# An antibody Fv against a phage minor tail protein

The surface covered by this binder is a short stretch of strand flanked by loops rich in serine and threonine, with an arginine close by. It belongs to a minor tail protein from an unclassified Omegavirus. Every structure and outcome here comes from comparing computed models of the interface, and none is measured.

The target sequence: MYAKFREAVLKAEVNWLTDTIRVAAIDTDDYTVNLNTHQYLGDIPSGAIVGISVNLADKSVTNGYAKAGTATLPAVTGDEFEAVVVFQHTGSSATSRLIAYVTSDMYESVTPNGSDALVIWHPNGIFRL

The starting Fv: VH: QVQLVQSGAEVKKPGASVKVSCKAFGYTFINSIIHWVRQAPGQGLEWVGWIYPRNGVTNYAQKFQGRVTMTRDTSISTAYMELSRLRSDDTAVYYCARLNYDLNAFPIWGQGTMVTVSS VL: DIQMTQSPSSVSASVGDRVTIACRASESIRFELNWYQQRPGKAPQLLIYAASTLHSGVPSRFSGSGSGTDFTLTINSLQPEDFATYYCQQAYSDSSTFGGGTKLEIK

This is the structural model for those sequences.
């Protein structure tokens, strides 16, 4: 998780259940994550983002885990992505807060029609506070 | 319920400034970006910029850089757009619009403020 | 900035007709395209967001399609209240830009 997100939670500035949450598919060759300093979607080079999901659905919180339904990313570009970033969507890369950097060992991805990607989370959840 | 109410029509001379207000009702003002869009008579919609009321961060269209200033007063849930060094081609209706994050679109617009610039 | 090109700039049609309006982006905006209807003297009203999703209360005769750079708005079986100006708008970048508009006039 991003440290700046932990700060935002302590300030009651993010609500997993009521806020709009999306997922960005990341080409890790083009983005070096800094969990201590990165805060907004604009901290990720636009060329590293190969897909953005529609709004996450079926969000819940259990035992400190954040959960959601399968993420759908229409028209993913590039060959493959190696990580995803969960973020609070606010309509601008300068104001959309980064939540979690999730590596491909923590989810399953499939591309059933060759262009749209599905990201299927671990049953326990996406991340734990 | 959710609505944006703008200040009244303005008539200005070239070289003057105008400040248009947009008061928000029915939602938490600091949570949503406010966009400003103008429309000259008989013309299309032209994006001017936005302000994020929580922290006052702004983004202006390049055409308006150096002439537009967007501010807000969170105590009265009001956003402002000020345009300086007015020209006759700044004559337009100026709208504020609330960005809805779930839709990534503008379902809610102010009624518009006519600004007329004439000598 | 991402430039949005709408065509045609105007169209004449009759009640009951099917009309298609095109919008093209200068670079890919994926699915982040919105459509608005504007009646004379009124603020724009949201019709469609995310390229194809109807906003609440919008009649099913309106539909949107497309992705990437090429998008269309279709109105099936025009009604008298549909004679207005239509704008596309990209919501992909931090700057919002609108198409030039398409005026739909009664024939």
């Amino acid at each position: 998780m991003y440290a700046k997100f932990r700060e935002a939670v302590l300030k009651a500035e993010v609500n997993w259940l009521t806020d709009t949450i999306r997922v960005a598919a990341i080409d890790t060759d083009d983005y070096t994550v800094n969990l201590n300093t990165h805060q907004y979607l604009g901290d990720i080079p636009s060329g590293a983002i190969v897909g953005i999901s529609v709004n996450l659905a079926d969000k819940s919180v259990t035992n400190g885990y954040a959960k959601a339904g399968t993420a759908t990313l229409p028209a993913v570009t590039g060959d493959e992505f190696e990580a995803v970033v969960v973020f609070q969507h606010t309509g601008s890369s300068a104001t959309s807060r980064l939540i979690a950097y999730v590596t491909s060992d923590m989810y399953e991805s499939v591309t059933p029609n060759g262009s749209d990607a599905l990201v299927i989370w671990h049953p326990n959840g996406i991340f734990r506070l | 319920q959710v609505q944006l109410v703008q200040s009244g029509a303005e008539v200005k001379k070239p070289g003057a400034s105008v400040k248009v207000s947009c008061k928000a009702f029915g939602y938490t003002f600091i949570n949503s970006i406010i966009h400003w869009v103008r429309q000259a008579p008989g013309q299309g919609l032209e994006w001017v910029g936005w302000i994020y009321p929580r922290n006052g961060v702004t983004n202006y269209a390049q055409k308006f850089q150096g002439r537009v200033t967007m501010t807000r007063d969170t105590s009265i849930s009001t956003a402002y757009m000020e345009l300086s060094r007015l020209r006759s081609d700044d004559t337009a209706v100026y709208y504020c619009a609330r960005l809805n994050y779930d839709l990534n679109a503008f379902p809610i617009w102010g009624q518009g403020t006519m600004v007329t610039v004439s000598s | 900035d991402i430039q949005m090109t709408q065509s045609p700039s105007s169209v004449s049609a009759s009640v009951g007709d099917r009309v298609t309006i095109a919008c093209r982006a200068s670079e890919s905006i994926r699915f982040e395209l919105n459509w608005y209807q504007q009646r004379p003297g009124k603020a724009p009203q949201l019709l469609i967001y995310a390229a194809s999703t109807l906003h609440s209360g919008v009649p099913s005769r309106f539909s949107g399609s497309g992705s990437g750079t090429d998008f269309t708005l279709t109105i099936n079986s025009l009604q008298p209240e549909d004679f207005a100006t239509y704008y596309c708008q990209q919501a992909y970048s931090d700057s919002s830009t609108f198409g030039g508009g398409t005026k739909l006039e009664i024939k």

Binder residues carry H: or L: for the heavy or light chain, and target residues have no prefix. Numbering is sequential along each chain, with no antibody scheme. Each round modifies the parent sequence, the best design so far.

## The strand and its neighbouring loops

L:Phe31, in CDR-L1, rests against Ser53, Val54 and Pro74. Would L:F31Y be preferred over the parent sequence for engaging the target? No, the parent is predicted to bind better. The variant has no reliable pose, but since tyrosine adds only a hydroxyl, the site may resist extra length or polarity.

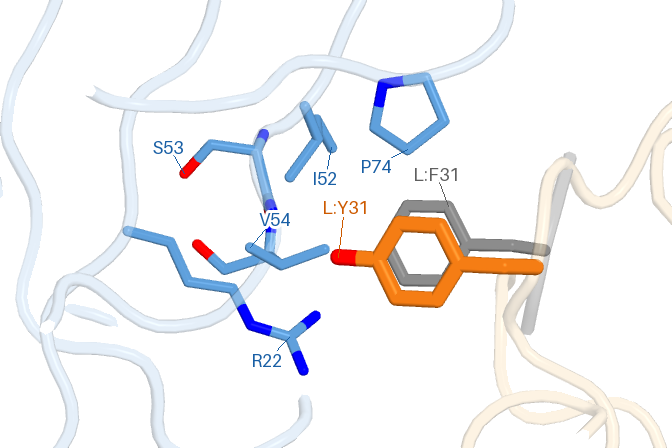
L:F31Y beside Ser53, Val54 and Pro74, with the old side chain gray, the new one orange and target residues blue. Here and below, any dashes link polar atoms that lie close in one sampled model; the text follows the consensus of the predictions, so the two can differ.

H:Tyr101 in CDR-H3 touches Thr90, while L:Asp94 in CDR-L3 hydrogen-bonds to Ser92 and Ser93. How does H:Y101L/L:D94A alter recognition of the target? Predicted recognition worsens, and the new contacts are uncertain. Alanine cannot make the aspartate's side-chain bonds, though either replacement could be responsible.

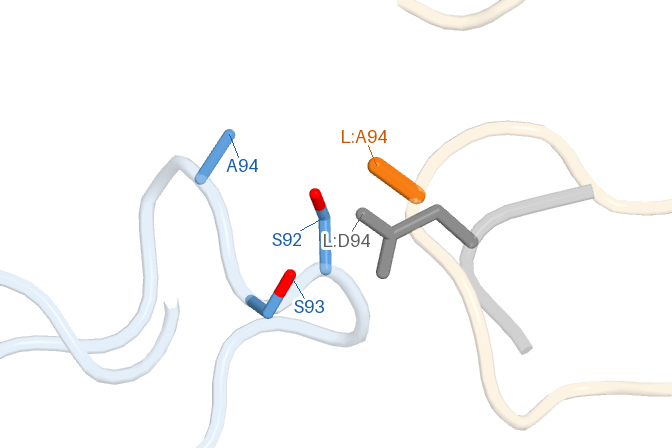
L:D94A beside Ser92, Ser93 and Ala94.

H:Asp102 hydrogen-bonds through its backbone to Thr20 and Asn55, and through its side chain to Thr20. Is H:D102L enhancing, neutral or detrimental for affinity? Detrimental, by prediction. Leucine cannot be placed with confidence, but it plausibly leaves the threonine without a polar partner.

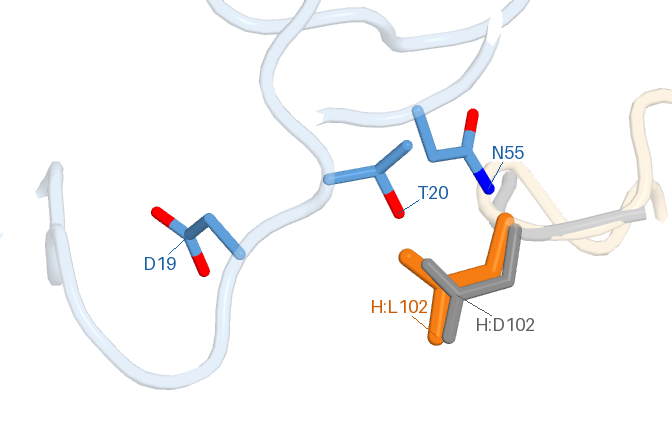
H:D102L, laid onto the parent's pose, near Asp19, Thr20 and Asn55.

H:Ile33, in CDR-H1, only grazes Thr90, Ser92 and Thr95. In short, what is the expected effect of H:I33Y? It is expected to diminish binding. No dependable pose shows why, though the gap beside this loop may be too small for a ring.

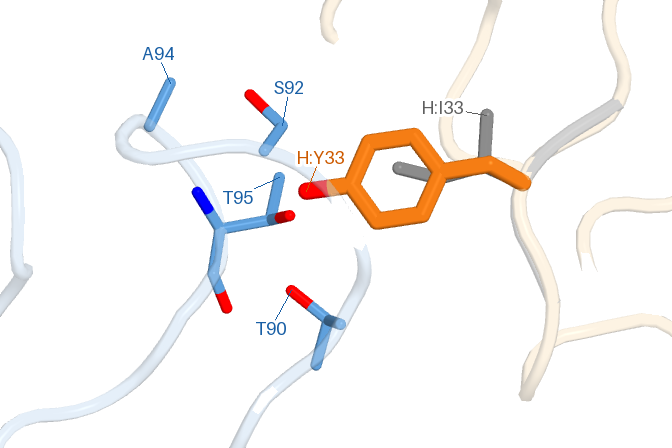
H:I33Y, laid onto the parent's pose, near Thr90, Ser92 and Thr95.

## CDR-L1 along the strand

L:Arg30 donates a hydrogen bond to the backbone of Ile49, and H:Asp102 holds Thr20 and Asn55. Is H:D102E/L:R30L a stronger binder? No, it is modelled as weaker, with no settled pose. Glutamate may overreach Thr20 and leucine gives up the arginine's bond, but the two effects cannot be separated.

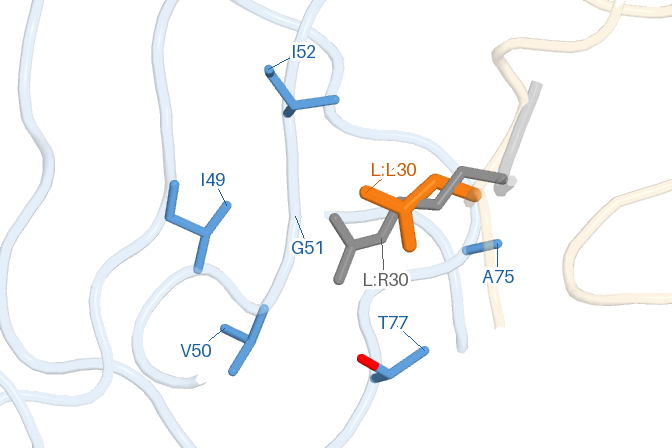
L:R30L beside Ile49, Val50, Gly51 and Ile52.

Would L:R30I alone, which also replaces the arginine bonded to Ile49, be preferred over the parent sequence? No, the computed ranking favors the parent. The geometry is unresolved, but a branched aliphatic side chain apparently offers too little in exchange for that bond.

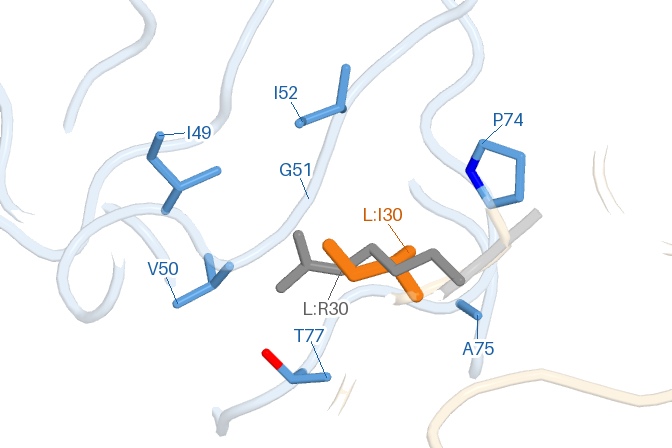
L:R30I with Ile49, Val50, Gly51 and Ile52.

How does L:R30F, which trades the same bond to Ile49 for an aromatic ring, alter recognition? Predicted recognition improves, and this variant becomes the parent sequence. L:Phe30 lies against Val50, Gly51, Ile52 and Thr77, and L:Phe31 now reaches Ile52. Glycine has no side chain, so the strand probably offers a flat patch that suits a ring. That seems to outweigh the loss of H:Trp50 packing with Thr95, H:Asn104 packing with His89, and the backbone bond from H:Asp102 to Thr20.

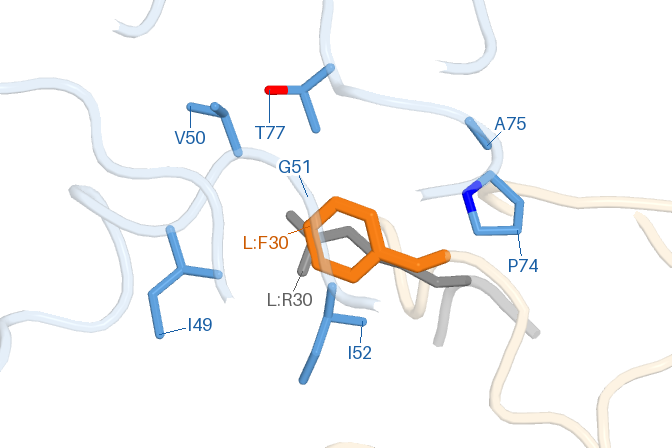
L:R30F with Val50, Gly51, Ile52 and Thr77.

H:Asp102 keeps its side-chain bond to Thr20, and L:Phe31 touches Ile52, Ser53, Val54 and Pro74. How should we classify H:D102N/L:F31Y: enhancing, neutral or detrimental? Detrimental to modelled affinity. The asparagine bonds to Thr20 and, through its backbone, to Asn55. The tyrosine bonds to the backbone of Ser53 but leaves Ile52. Its earlier result makes tyrosine a suspect, although removing the aspartate's charge may also matter.

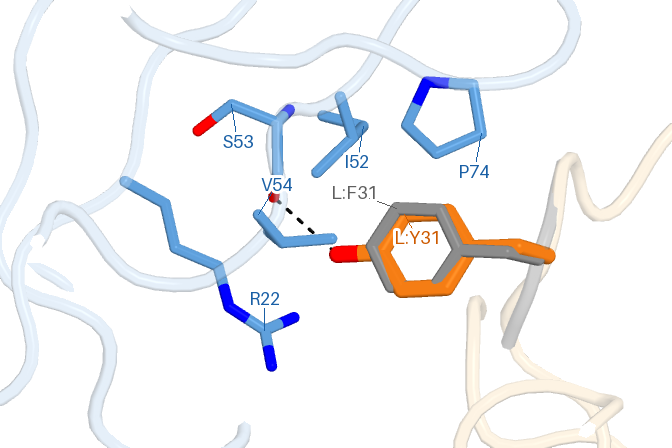
L:F31Y with Ile52, Ser53, Val54 and Pro74.

H:Trp50, in CDR-H2, leans on Ser92, while L:Phe30 covers Val50 to Ile52 and Thr77. Briefly, what should H:W50Y/L:F30L do to binding? It is expected to weaken it. H:Tyr50 stays against Ser92 and adds a hydrogen bond, while L:Leu30 reaches only Gly51 and Ile52. Reduced coverage of the strand is a plausible cost, but this round does not isolate it.

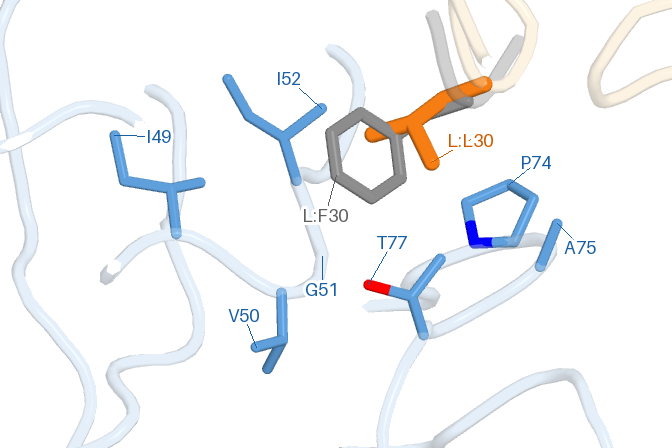
L:F30L beside Val50, Gly51, Ile52 and Thr77.

Is L:F30S, with a small polar group replacing the ring on that strand, a stronger binder? No, it is predicted to be weaker. Serine merely brushes Pro74, and L:Phe31 loses Ile52. H:Ile33 and H:Trp50 gain contact with Thr95, apparently too little to make up for the uncovered strand.

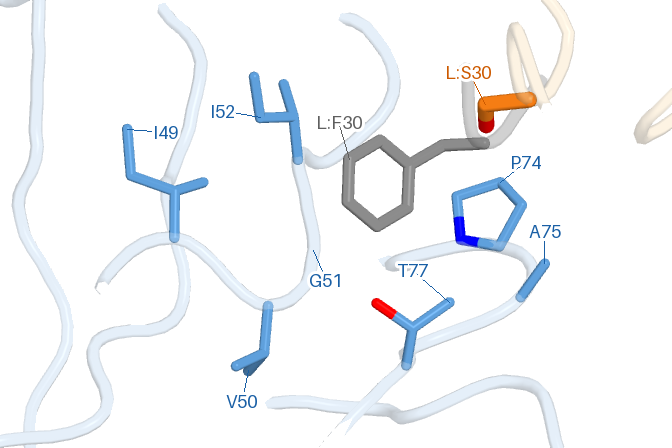
L:F30S near Val50, Gly51, Ile52 and Pro74.

With L:Phe30 beside it, L:Phe31 spans Ile52, Ser53, Val54 and Pro74. Would L:F31Y alone be preferred in this setting? No, the parent sequence is predicted to bind far better. No trustworthy pose emerges, but the hydroxyl is the only difference, which again suggests crowding or a cost for burying a polar group.

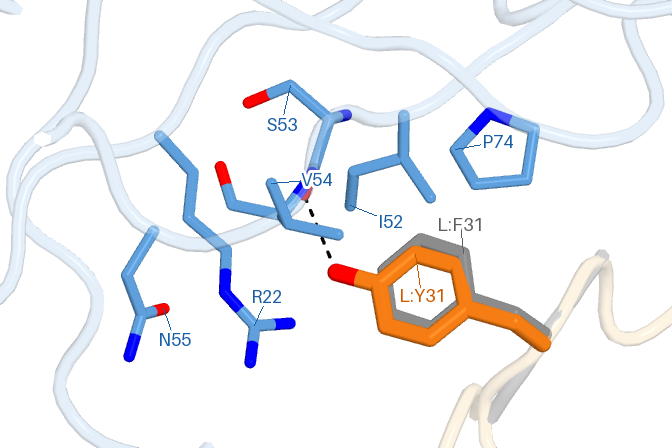
L:F31Y among Arg22, Ile52, Ser53, Val54 and Pro74.

## CDR-L3 and CDR-H3

L:Asp94 sits against Ser92 and Ser93, bonding to both the side chain and the backbone of Ser93. How does L:D94T change recognition? In the model it worsens sharply, and the new contacts are unclear. Threonine is polar but neutral and shorter in reach, so it probably cannot accept hydrogen bonds as the carboxylate does.

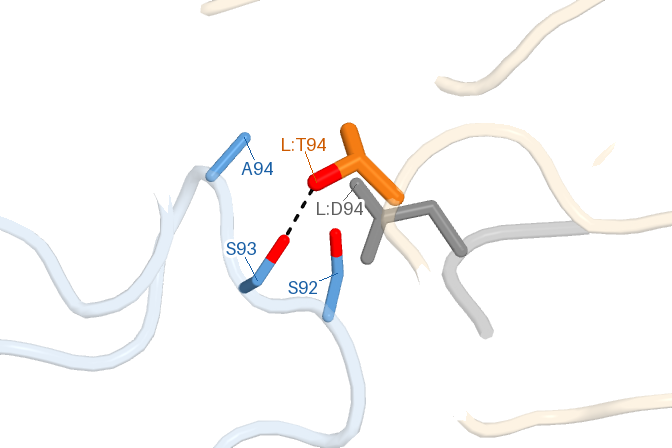
L:D94T beside Ser92, Ser93 and Ala94.

L:Tyr92 makes only glancing contact with Ser46, Ile49 and Ile52. Is L:Y92H enhancing, neutral or detrimental? Strongly detrimental to predicted affinity. Such light contacts do not explain the result, and the variant has no reliable pose. Perhaps the tyrosine helps support the light-chain loops.

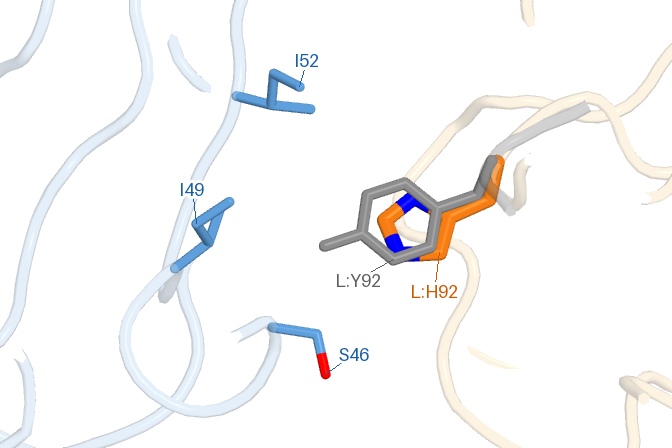
L:Y92H near Ser46, Ile49 and Ile52.

H:Asp102 is hydrogen-bonded to Thr20. What is the expected effect of H:D102G? It is expected to diminish binding greatly. The resulting structure is uncertain, but glycine removes the bonding side chain and may also loosen CDR-H3.

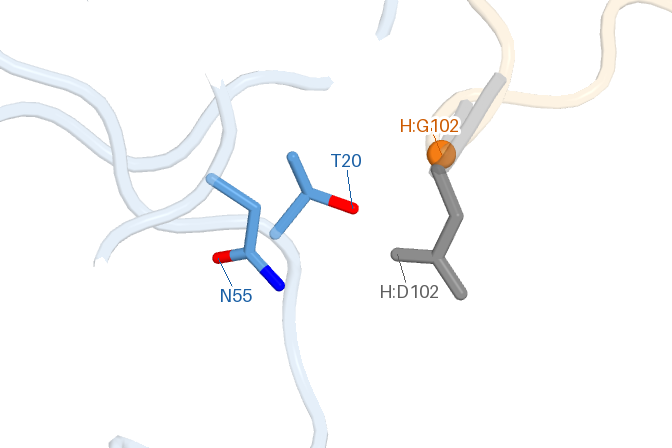
H:D102G beside Thr20 and Asn55.

## Around Pro74 and His89

H:Asn31, in CDR-H1, has no lasting contact with the target, while L:Phe31 meets Ile52, Ser53, Val54 and Pro74. Is H:N31K/L:F31V a stronger binder? Yes, it is predicted to be stronger, and both replacements enter the parent sequence. H:Lys31 also has no steady partner, L:Val31 touches only Pro74, and L:Phe30 loses Thr77, so the contacts do not explain the gain. A compact valine might ease the fit, or lysine might act through longer-range electrostatics, but neither can be credited alone.

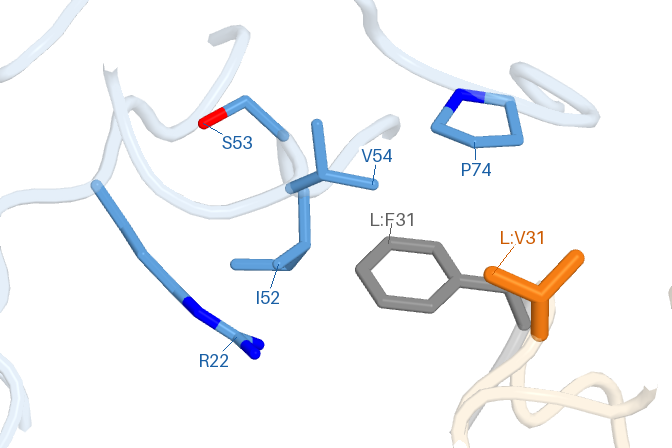
L:F31V with Ile52, Ser53, Val54 and Pro74.

In this parent sequence, H:Tyr101 only skims Thr20 and His89. Would H:Y101P be preferred for engaging the target? Yes, it is predicted to bind far better, and it is kept. Proline nestles against Thr20, His89 and Thr90. Elsewhere, H:Trp50 and H:Val57 gain contact with Thr95, and H:Asn104 with Arg22. The small ring probably restrains the CDR-H3 backbone and lets the heavy chain settle closer.

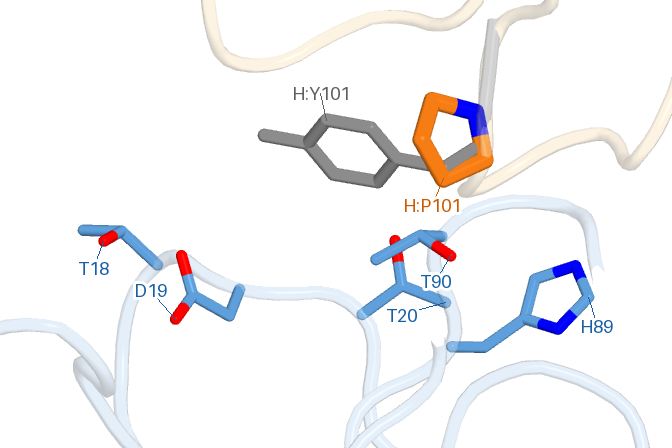
H:Y101P beside Thr20, His89 and Thr90.

## The whole interface

The best design carries H:N31K/H:Y101P/L:R30F/L:F31V. It ranks far above the start, and its interface is predicted with confidence.

Its sequence: VH: QVQLVQSGAEVKKPGASVKVSCKAFGYTFIKSIIHWVRQAPGQGLEWVGWIYPRNGVTNYAQKFQGRVTMTRDTSISTAYMELSRLRSDDTAVYYCARLNPDLNAFPIWGQGTMVTVSS VL: DIQMTQSPSSVSASVGDRVTIACRASESIFVELNWYQQRPGKAPQLLIYAASTLHSGVPSRFSGSGSGTDFTLTINSLQPEDFATYYCQQAYSDSSTFGGGTKLEIK

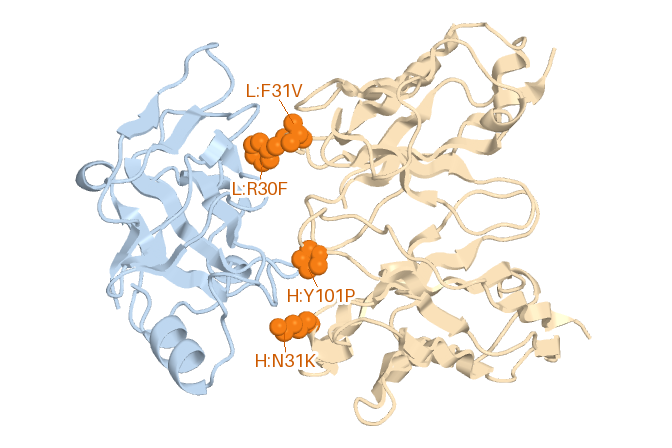
The final complex, with the target pale blue, the binder pale orange and side chains that differ from the start as orange spheres.

What does this target want from a binder? The predictions favor a flat aromatic ring at L:30 over Val50, Gly51 and Ile52, and a compact, rigid proline at H:101 against Thr20, His89 and Thr90. On the polar loops they favor aspartates, at H:102 for Thr20 and Asn55 and at L:94 for Ser92 and Ser93. They also favor keeping L:Tyr92, which ends up against Ile52. Valine at L:31, beside Pro74, is supported only together with lysine at H:31.

The modelled interface also includes a salt bridge from L:Glu32 to Arg22, a hydrogen bond from H:Asn104 to His89, and packing by H:Ile33, H:Trp50, H:Tyr52, H:Val57 and H:Leu99 around Gly91, Ser92 and Thr95, though most of these positions go untested.

The predictions argue against tyrosine at L:31 or H:33, isoleucine or serine at L:30, histidine at L:92, and giving up either aspartate. They favor side chains that match the local shape and bonding needs of the target over those that simply add bulk.